The target is 1-(5-phosphoribosyl)-5-((5-phosphoribosylamino)methylideneamino)imidazole-4-carboxamide isomerase from Cyanophyceae, possibly just one domain of it.

Target sequence: MNIIPAIDILGGRCVRLYQGDYERTEVFNDNPVDVAKRWVEEGATKLHLVDLDGAKAGQPVNQKTIEAIVKAVDVPVQVGGGLRNYSAVASVLALGVQQAILGRTTS

Starting minibinder sequence: SNYNRPISVYRSKDGKYLAYIDEYDYLVVEKMDGTLVRVIKGPKDATLDLDDYDKLVVYDANGVVVATYTFEELIQ

A model of the two together, with the target as the first chain:
Amino acid sequence: MNIIPAIDILGGRCVRLYQGDYERTEVFNDNPVDVAKRWVEEGATKLHLVDLDGAKAGQPVNQKTIEAIVKAVDVPVQVGGGLRNYSAVASVLALGVQQAILGRTTS
Amino acid sequence: SNYNRPISVYRSKDGKYLAYIDEYDYLVVEKMDGTLVRVIKGPKDATLDLDDYDKLVVYDANGVVVATYTFEELIQ
Repeated sequence: MNIIPAIDILGGRCVRLYQGDYERTEVFNDNPVDVAKRWVEEGATKLHLVDLDGAKAGQPVNQKTIEAIVKAVDVPVQVGGGLRNYSAVASVLALGVQQAILGRTTS
Repeated sequence: SNYNRPISVYRSKDGKYLAYIDEYDYLVVEKMDGTLVRVIKGPKDATLDLDDYDKLVVYDANGVVVATYTFEELIQ
């Protein structure tokens, strides 16, 4: 059973949120590109990236890190977090991301 | 408001097009600049995936495949 590894990005680093709590985070690697390469070496055929700063701010934040990951791996990458309109979606897709997850608010 | 669910937007391999299922269950294909290319009504609560061969796969609410398309088919 292949699963899609998730890489949560906060402040340009890989983190783990405890039960979705931004105030309870653990940084487990300073370099998301290295984490992405490791997952692909271990057999991942797709990667899921979460721009946690973007989700909090309501706009993309970690696009340099996302672009670096996309350029470093040869598997499809999907991205969510802070993509609230199609302009933001298009900018992320232009980095070479295969799938962007548009999240709307009611206001 | 009516729909607050995430929408997955998929990029064509050549980077010229995007595709998604909107909140009204329409499969929509646009150029990257937002120019509308194609609209197809999908089943209620449809979802969309992009497979390893650059094919768009439409699923119904029960996860059953109801249609597949290539971007080339949709942009003609």

All structures and binding effects described here are computed, and none comes from a measurement.

## Trial 1: strands 2 and 5

Does Y20→R + D49→E reduce the binder's predicted hold on the target? Yes, the modelled hold is reduced. The swaps trade an aromatic ring for a positive charge and lengthen an acid. Neither this variant nor the starting design docks convincingly, so contacts cannot explain the decline. The starting design remains the template, the best design so far and the one that receives the next swaps.

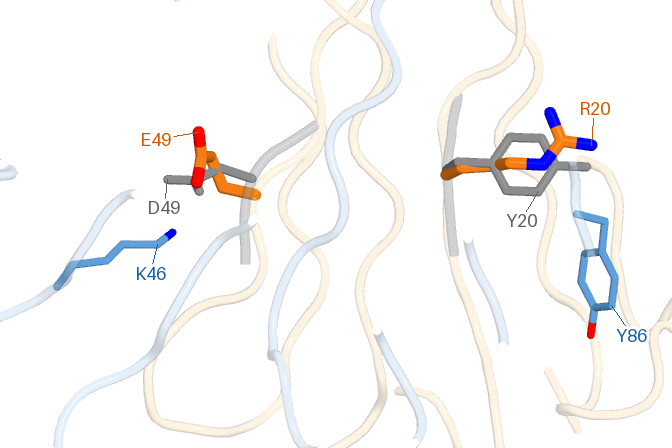
Y20→R + D49→E with target K46 and Y86, showing old side chains in gray, new ones in orange and target residues in blue. Dashes in these pictures mark polar contacts in a single prediction; the text goes by what most predictions agree on, which may be fewer bonds.

## Trial 2: neighbors in strand 1

Does I7→V + S8→R compromise predicted recognition of the target? Yes, it is compromised. The binder's first strand gets a shorter hydrophobic side chain beside a long, charged one. With no reliable complex before or after, the cause is unclear, and both swaps are dropped.

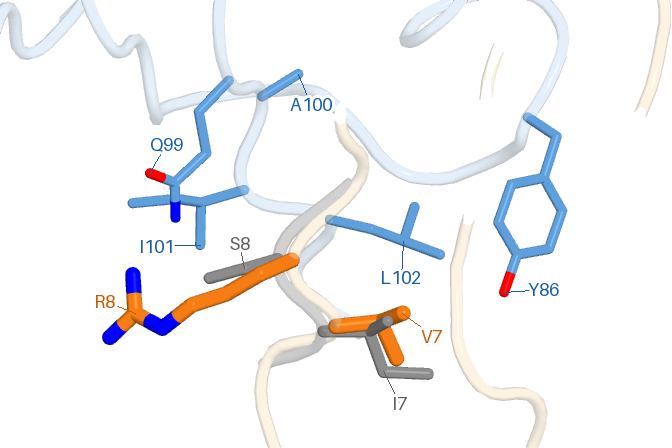
I7→V + S8→R with target Y86 and Q99 through L102.

## Trial 3: the N-terminus and strands 1 and 2

By the best estimate, does S1→N + R11→I + L18→M strengthen, weaken or preserve binding? It weakens predicted binding. The binder gains a terminal amide, loses a positive charge in strand 1 and takes a more flexible side chain in strand 2. Its placement stays uncertain, and the template stands.

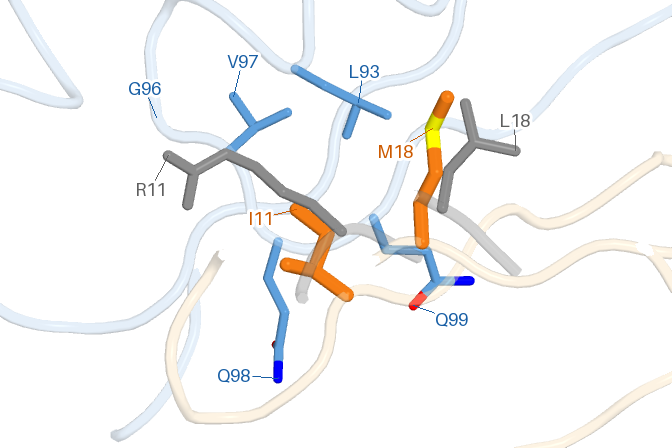
R11→I + L18→M with target L93 and G96 through Q99.

## Trial 4: an isoleucine and two tyrosines

If we introduce I7→R + Y10→L + Y20→L, should we expect the binder to improve? No, expect a decline. Strand 1 gains a charge, while strands 1 and 2 each lose an aromatic ring. There are no dependable contacts to compare, and nothing is carried forward.

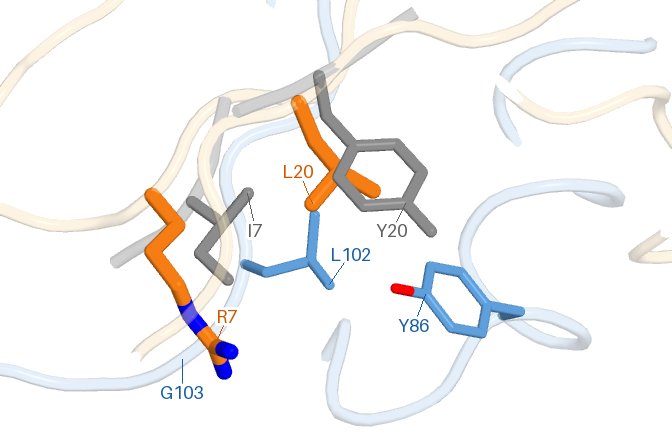
I7→R + Y20→L with target Y86, L102 and G103.

## Trial 5: two strands and a loop

Does Y10→V + E23→K + D49→E make this a better or a worse binder? A worse one, in the prediction. The swaps shrink a side chain in strand 1, reverse a loop charge and lengthen the acid in strand 5. The binder still has no clear place on the target, so the template is unchanged.

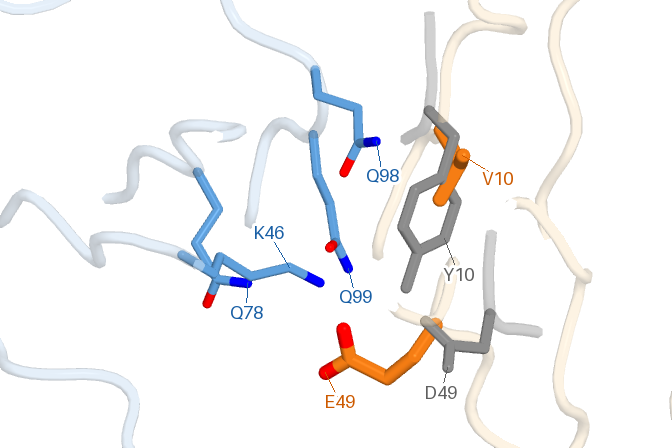
Y10→V + D49→E with target K46, Q78, Q98 and Q99.

## Trial 6: two loops

Can the P6→L + M32→Y variant out-bind the template? No, it is predicted to fall short. One binder loop loses a rigid proline, and another exchanges a pliable methionine for a bulky ring. The docking is too uncertain to blame either swap, and neither is kept.

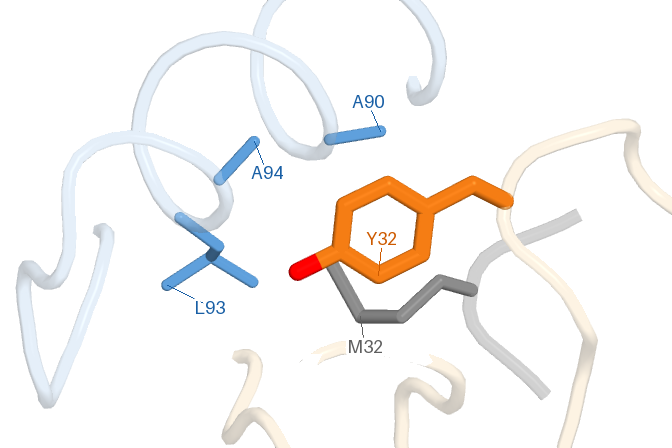
M32→Y with target A90, L93 and A94.

## Trial 7: strands 1 and 5

Does S8→G + R11→F + D49→E loosen the binder's grip? Yes, the computed grip is looser, and the template stays. Glycine generally makes a strand less stable, and phenylalanine lacks arginine's hydrogen-bonding groups, but no trustworthy complex shows whether either matters. D49→E has now appeared in three declines, always with other swaps.

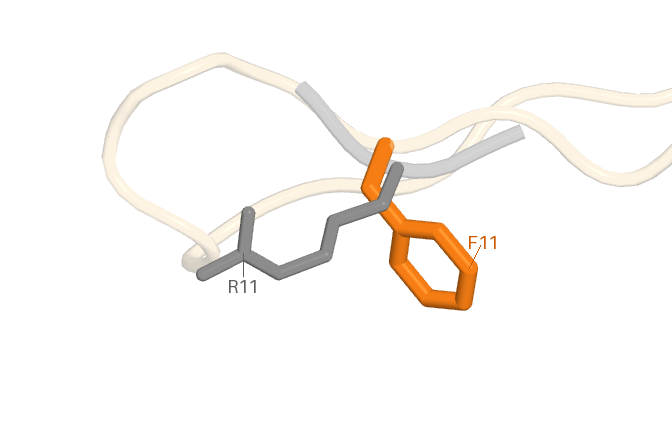
R11→F, with the old binder laid onto the new pose and no target residue near enough to draw.

## Trial 8: strand 2 and a loop

Does L18→N + E23→M compromise recognition? Yes, predicted recognition suffers. A hydrophobic position in the binder's strand 2 turns polar, and an acidic loop position turns hydrophobic. No settled interface offers an explanation, and the pair is discarded.

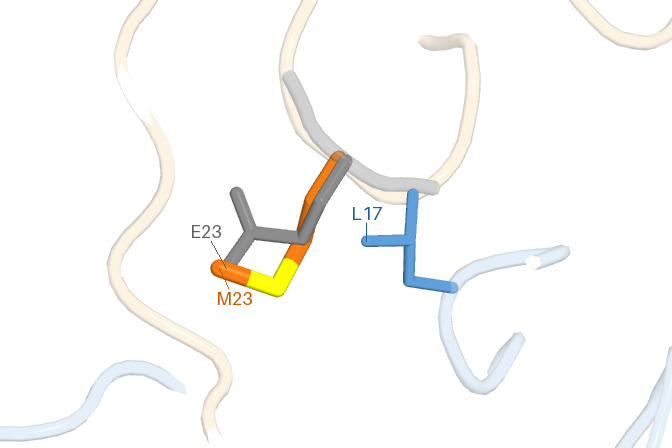
E23→M with target L17, the old binder laid onto the new pose.

## Trial 9: the middle of strand 1

Is S8→I + V9→E estimated to strengthen, weaken or preserve binding? It weakens it, by this estimate. The swaps invert the polar and hydrophobic pattern of two neighboring binder residues, whose side chains point to opposite faces of the strand. Their contacts remain unresolved, and the template carries on.

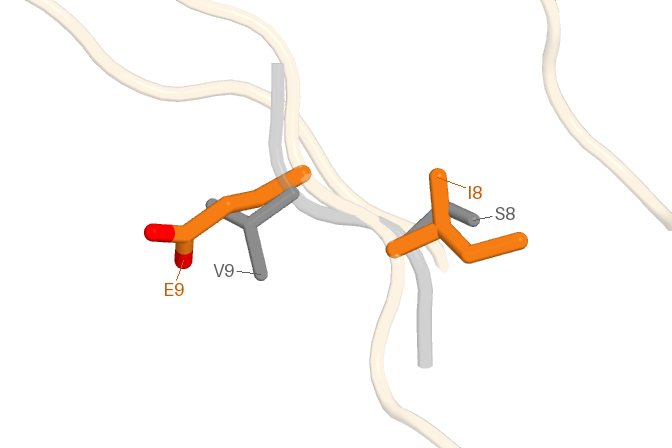
S8→I + V9→E, with the old binder laid onto the new pose and no target residue within drawing range.

## Trial 10: a proline and a valine

If we introduce P6→E + V9→S, should we expect an improvement? No, a decline is expected. The binder's opening loop gains an acid, and strand 1 exchanges a strand-favoring valine for a small polar residue. Again there is no credible pose to interpret, and the starting design remains the template.

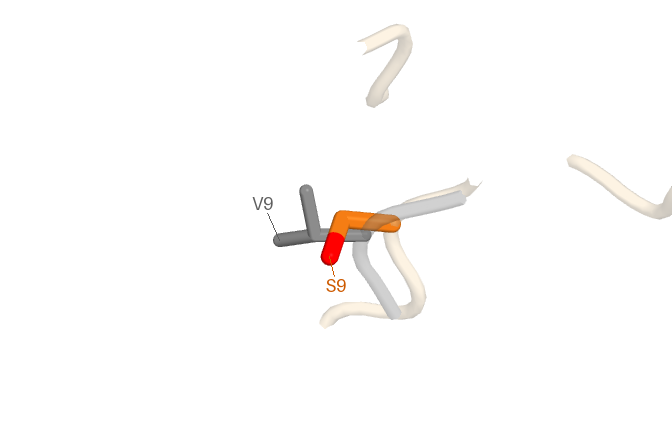
V9→S, with the old binder laid onto the new pose and no target residue close enough to appear.

## Trial 11: strands 4 and 6

Does V39→K + D54→Y turn this into a better or a worse binder? A far better binder, by prediction, and it becomes the template. Where there was no convincing complex, a defined one appears. Binder Y54 rests against Q98 in a target loop, while binder K39 makes no lasting contact with the target.

A tyrosine ring offers glutamine a broad surface that a short, charged aspartate cannot, so D54→Y is a plausible contributor. The swaps arrive together, however, and K39 could help indirectly.

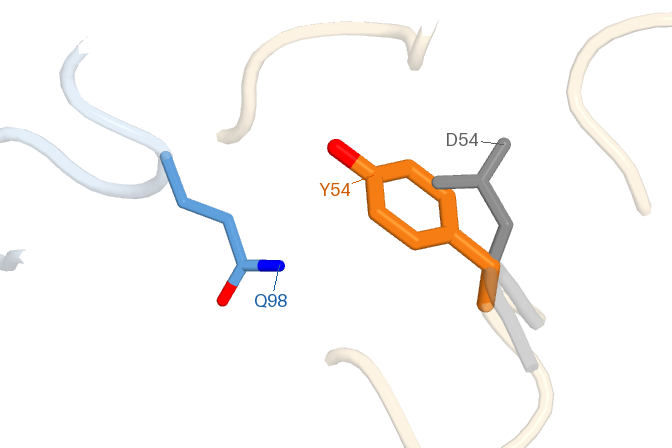
D54→Y with target Q98.

## Trial 12: strands 1 and 6

Can the R11→L + Y54→T variant out-bind the template? No, it falls far short in the prediction. In the template, binder R11 lies against target L93, G96 and Q98, hydrogen-bonds to the backbone of L93 and pairs its own backbone with that of Q98. Binder Y54 also leans on Q98.

After the swaps, the defined pose is gone. Leucine cannot make a side-chain hydrogen bond and threonine has little reach, so either could undermine this patch. The template keeps R11 and Y54.

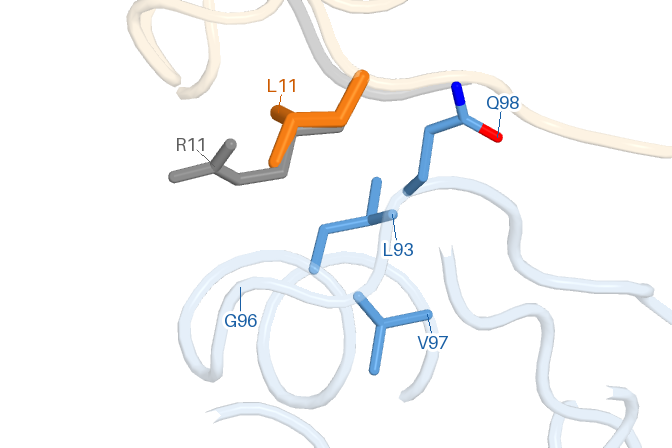
R11→L with target L93, G96, V97 and Q98.

## Trial 13: strand 1, a loop and strand 2

Does Y10→F + D14→S + L18→Y reduce the hold on the target? No, the predicted hold becomes far firmer, and all three swaps enter the template. Binder F10 sits against target Q99 as Y10 did, suggesting that this contact needs no hydroxyl. Binder position 14 has no stable target contact as either residue. Binder L18 touched A90 and L93 on the target's helix, whereas Y18 touches only L93.

Elsewhere, binder Y54 gains a hydrogen bond to target Q98. That bond or the removal of a negative charge may help, but these modest changes do not readily explain so large a gain.

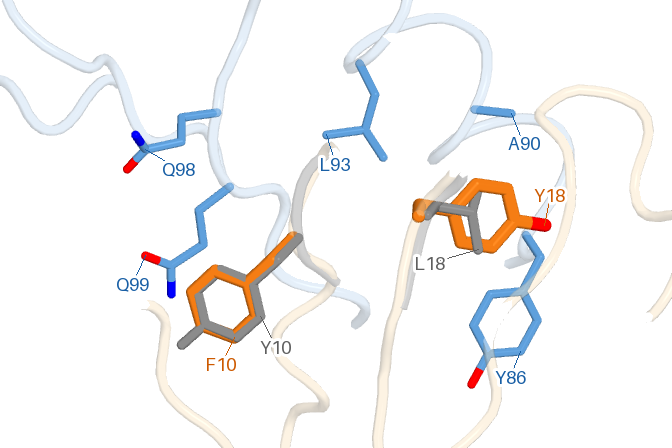
L18→Y + Y10→F with target Y86, A90, L93, Q98 and Q99.

## Trial 14: an asparagine and a glutamate

Does N2→D + E23→D compromise recognition? No, predicted recognition is about the same. Binder position 2 makes no persistent contact either way. Binder E23 only grazed R104 in a target loop, and the shorter D23 forms a salt bridge with it, but binder Y54 loses its hydrogen bond to target Q98. The gain and loss may cancel, or an exposed salt bridge may simply be worth little. The template is retained.

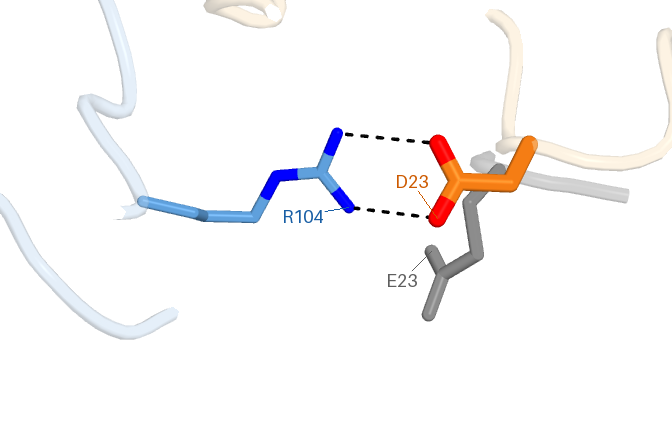
E23→D with target R104.

## Trial 15: two rings and an acid

By the best estimate, does Y18→W + Y20→F + E23→D strengthen, weaken or preserve binding? It greatly weakens predicted binding, and none of the swaps is kept. Binder W18 spreads over target Y86, V89, A90 and L93, where Y18 met only L93, and the backbone of binder G34 gains a hydrogen bond to target Y86.

However, binder F20 loses the contact Y20 had with target Y86, and D23 forms no salt bridge this time. Binder I7 also stops packing against target L102, binder M32 leaves target A94, and binder Y54 loses its hydrogen bond to target Q98. The large tryptophan may gain its own contacts by displacing others, though the missing hydroxyl at position 20 could also matter.

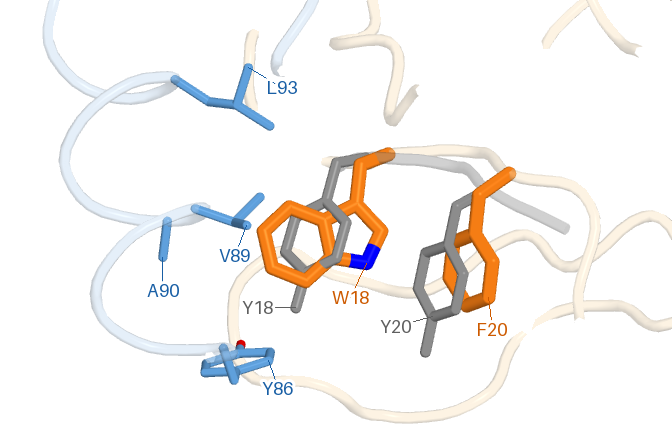
Y18→W + Y20→F with target Y86, V89, A90 and L93.

## Trial 16: two arginines

If we introduce R5→F + R11→H, should we expect the binder to improve? No, expect a steep decline. Binder R5, in a loop, has no steady partner on the target, whereas R11 spans target L93, G96 and Q98. The variant no longer docks reliably, and the template stays.

Histidine is probably too short to reproduce arginine's packing and its hydrogen bond to the L93 backbone. Isoleucine, phenylalanine and leucine at position 11 also accompanied declines, which points to a need for arginine, although it is never swapped alone.

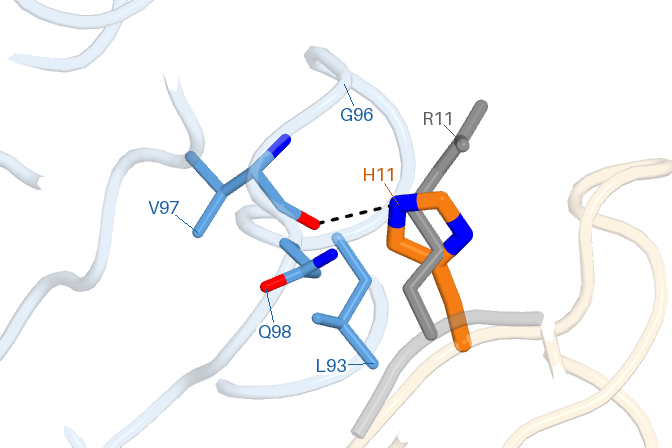
R11→H with target L93, G96, V97 and Q98.

## Trial 17: strands 1, 2 and 6

Does V9→T + Y20→W + Y54→Q make a better or a worse binder? A far worse one, as modelled, so the template stands. Binder V9 nestles against target Y86 and V89 while pairing its backbone with target A100. Binder Y20 also meets Y86, and binder Y54 hydrogen-bonds to target Q98.

The variant has no dependable pose. Threonine puts a hydroxyl into a hydrophobic contact, tryptophan may crowd target Y86, and glutamine gives up the ring beside target Q98. Any of these could contribute.

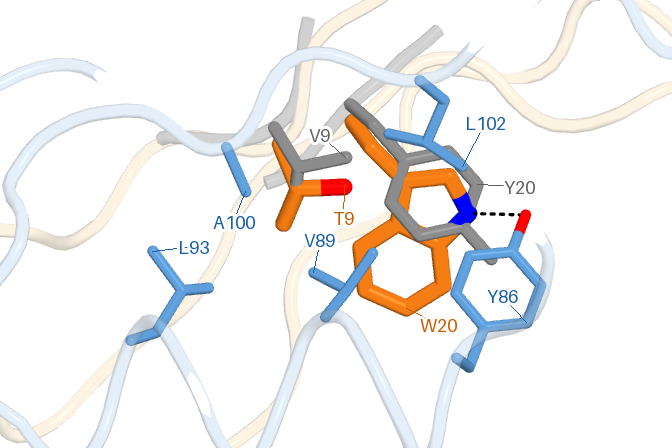
V9→T + Y20→W with target Y86, V89, L93, A100 and L102.

## Trial 18: a loop and strands 1 and 5

Can the P6→V + I7→K + L50→N variant out-bind the template? No, it is predicted to fall far short, and the swaps are dropped. Binder P6 brushed target I101 and L102, and V6 brushes only L102. Binder K7 keeps the backbone hydrogen bond with L102 but loses the packing that I7 supplied. Binder L50 rested on target Q98, whereas N50 merely skims target N2.

The binder also shifts. Its Y3 settles onto target N85, Y86 and V89, while its Y20 leaves target Y86 and its M32 leaves target A90 and A94. Backbone pairing alone seems insufficient to keep the binder in place once nearby hydrophobic side chains turn polar.

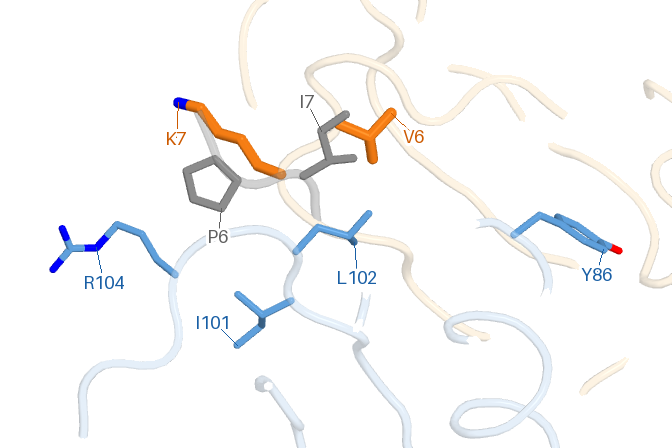
I7→K + P6→V with target Y86, I101, L102 and R104.

## The overall best design

The best design comes from trial 13 and carries Y10→F + D14→S + L18→Y + V39→K + D54→Y. It is predicted to bind far better than the starting design, with a confidently modelled interface.

Final sequence: SNYNRPISVFRSKSGKYYAYIDEYDYLVVEKMDGTLVRKIKGPKDATLDLDDYYKLVVYDANGVVVATYTFEELIQ

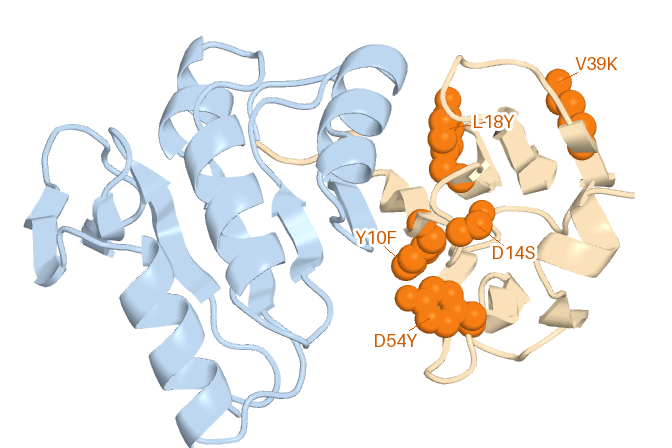
The whole final complex, with the target in pale blue, the binder in pale orange and side chains that differ from the start as orange spheres.

## What this target wants

The predictions favor a binder strand that pairs with the target's backbone, joining binder I7, V9 and R11 to target L102, A100 and Q98. They favor branched hydrophobic side chains at binder positions 7 and 9, and a long arginine at 11 that reaches the backbone of target L93. In between, binder S8 hydrogen-bonds to target Q99, and the ring of binder F10 lies against it.

On the target's helix, the favored cover is aromatic or hydrophobic: binder Y18 on L93, Y20 on Y86, and flexible M32 across A90, L93 and A94. Target Q98 is met by hydrophobic binder L50 and by binder Y54, a ring that can also hydrogen-bond.

Since every trial combines swaps, the preferences at single positions are inferences. With that caveat, the predictions argue against replacing binder R11 or Y54, putting polar residues at 7, 9 or 50, and placing tryptophan at 18 or 20. They show no net benefit from a salt bridge to target R104, and favor preserving the whole interface over adding contacts at one position.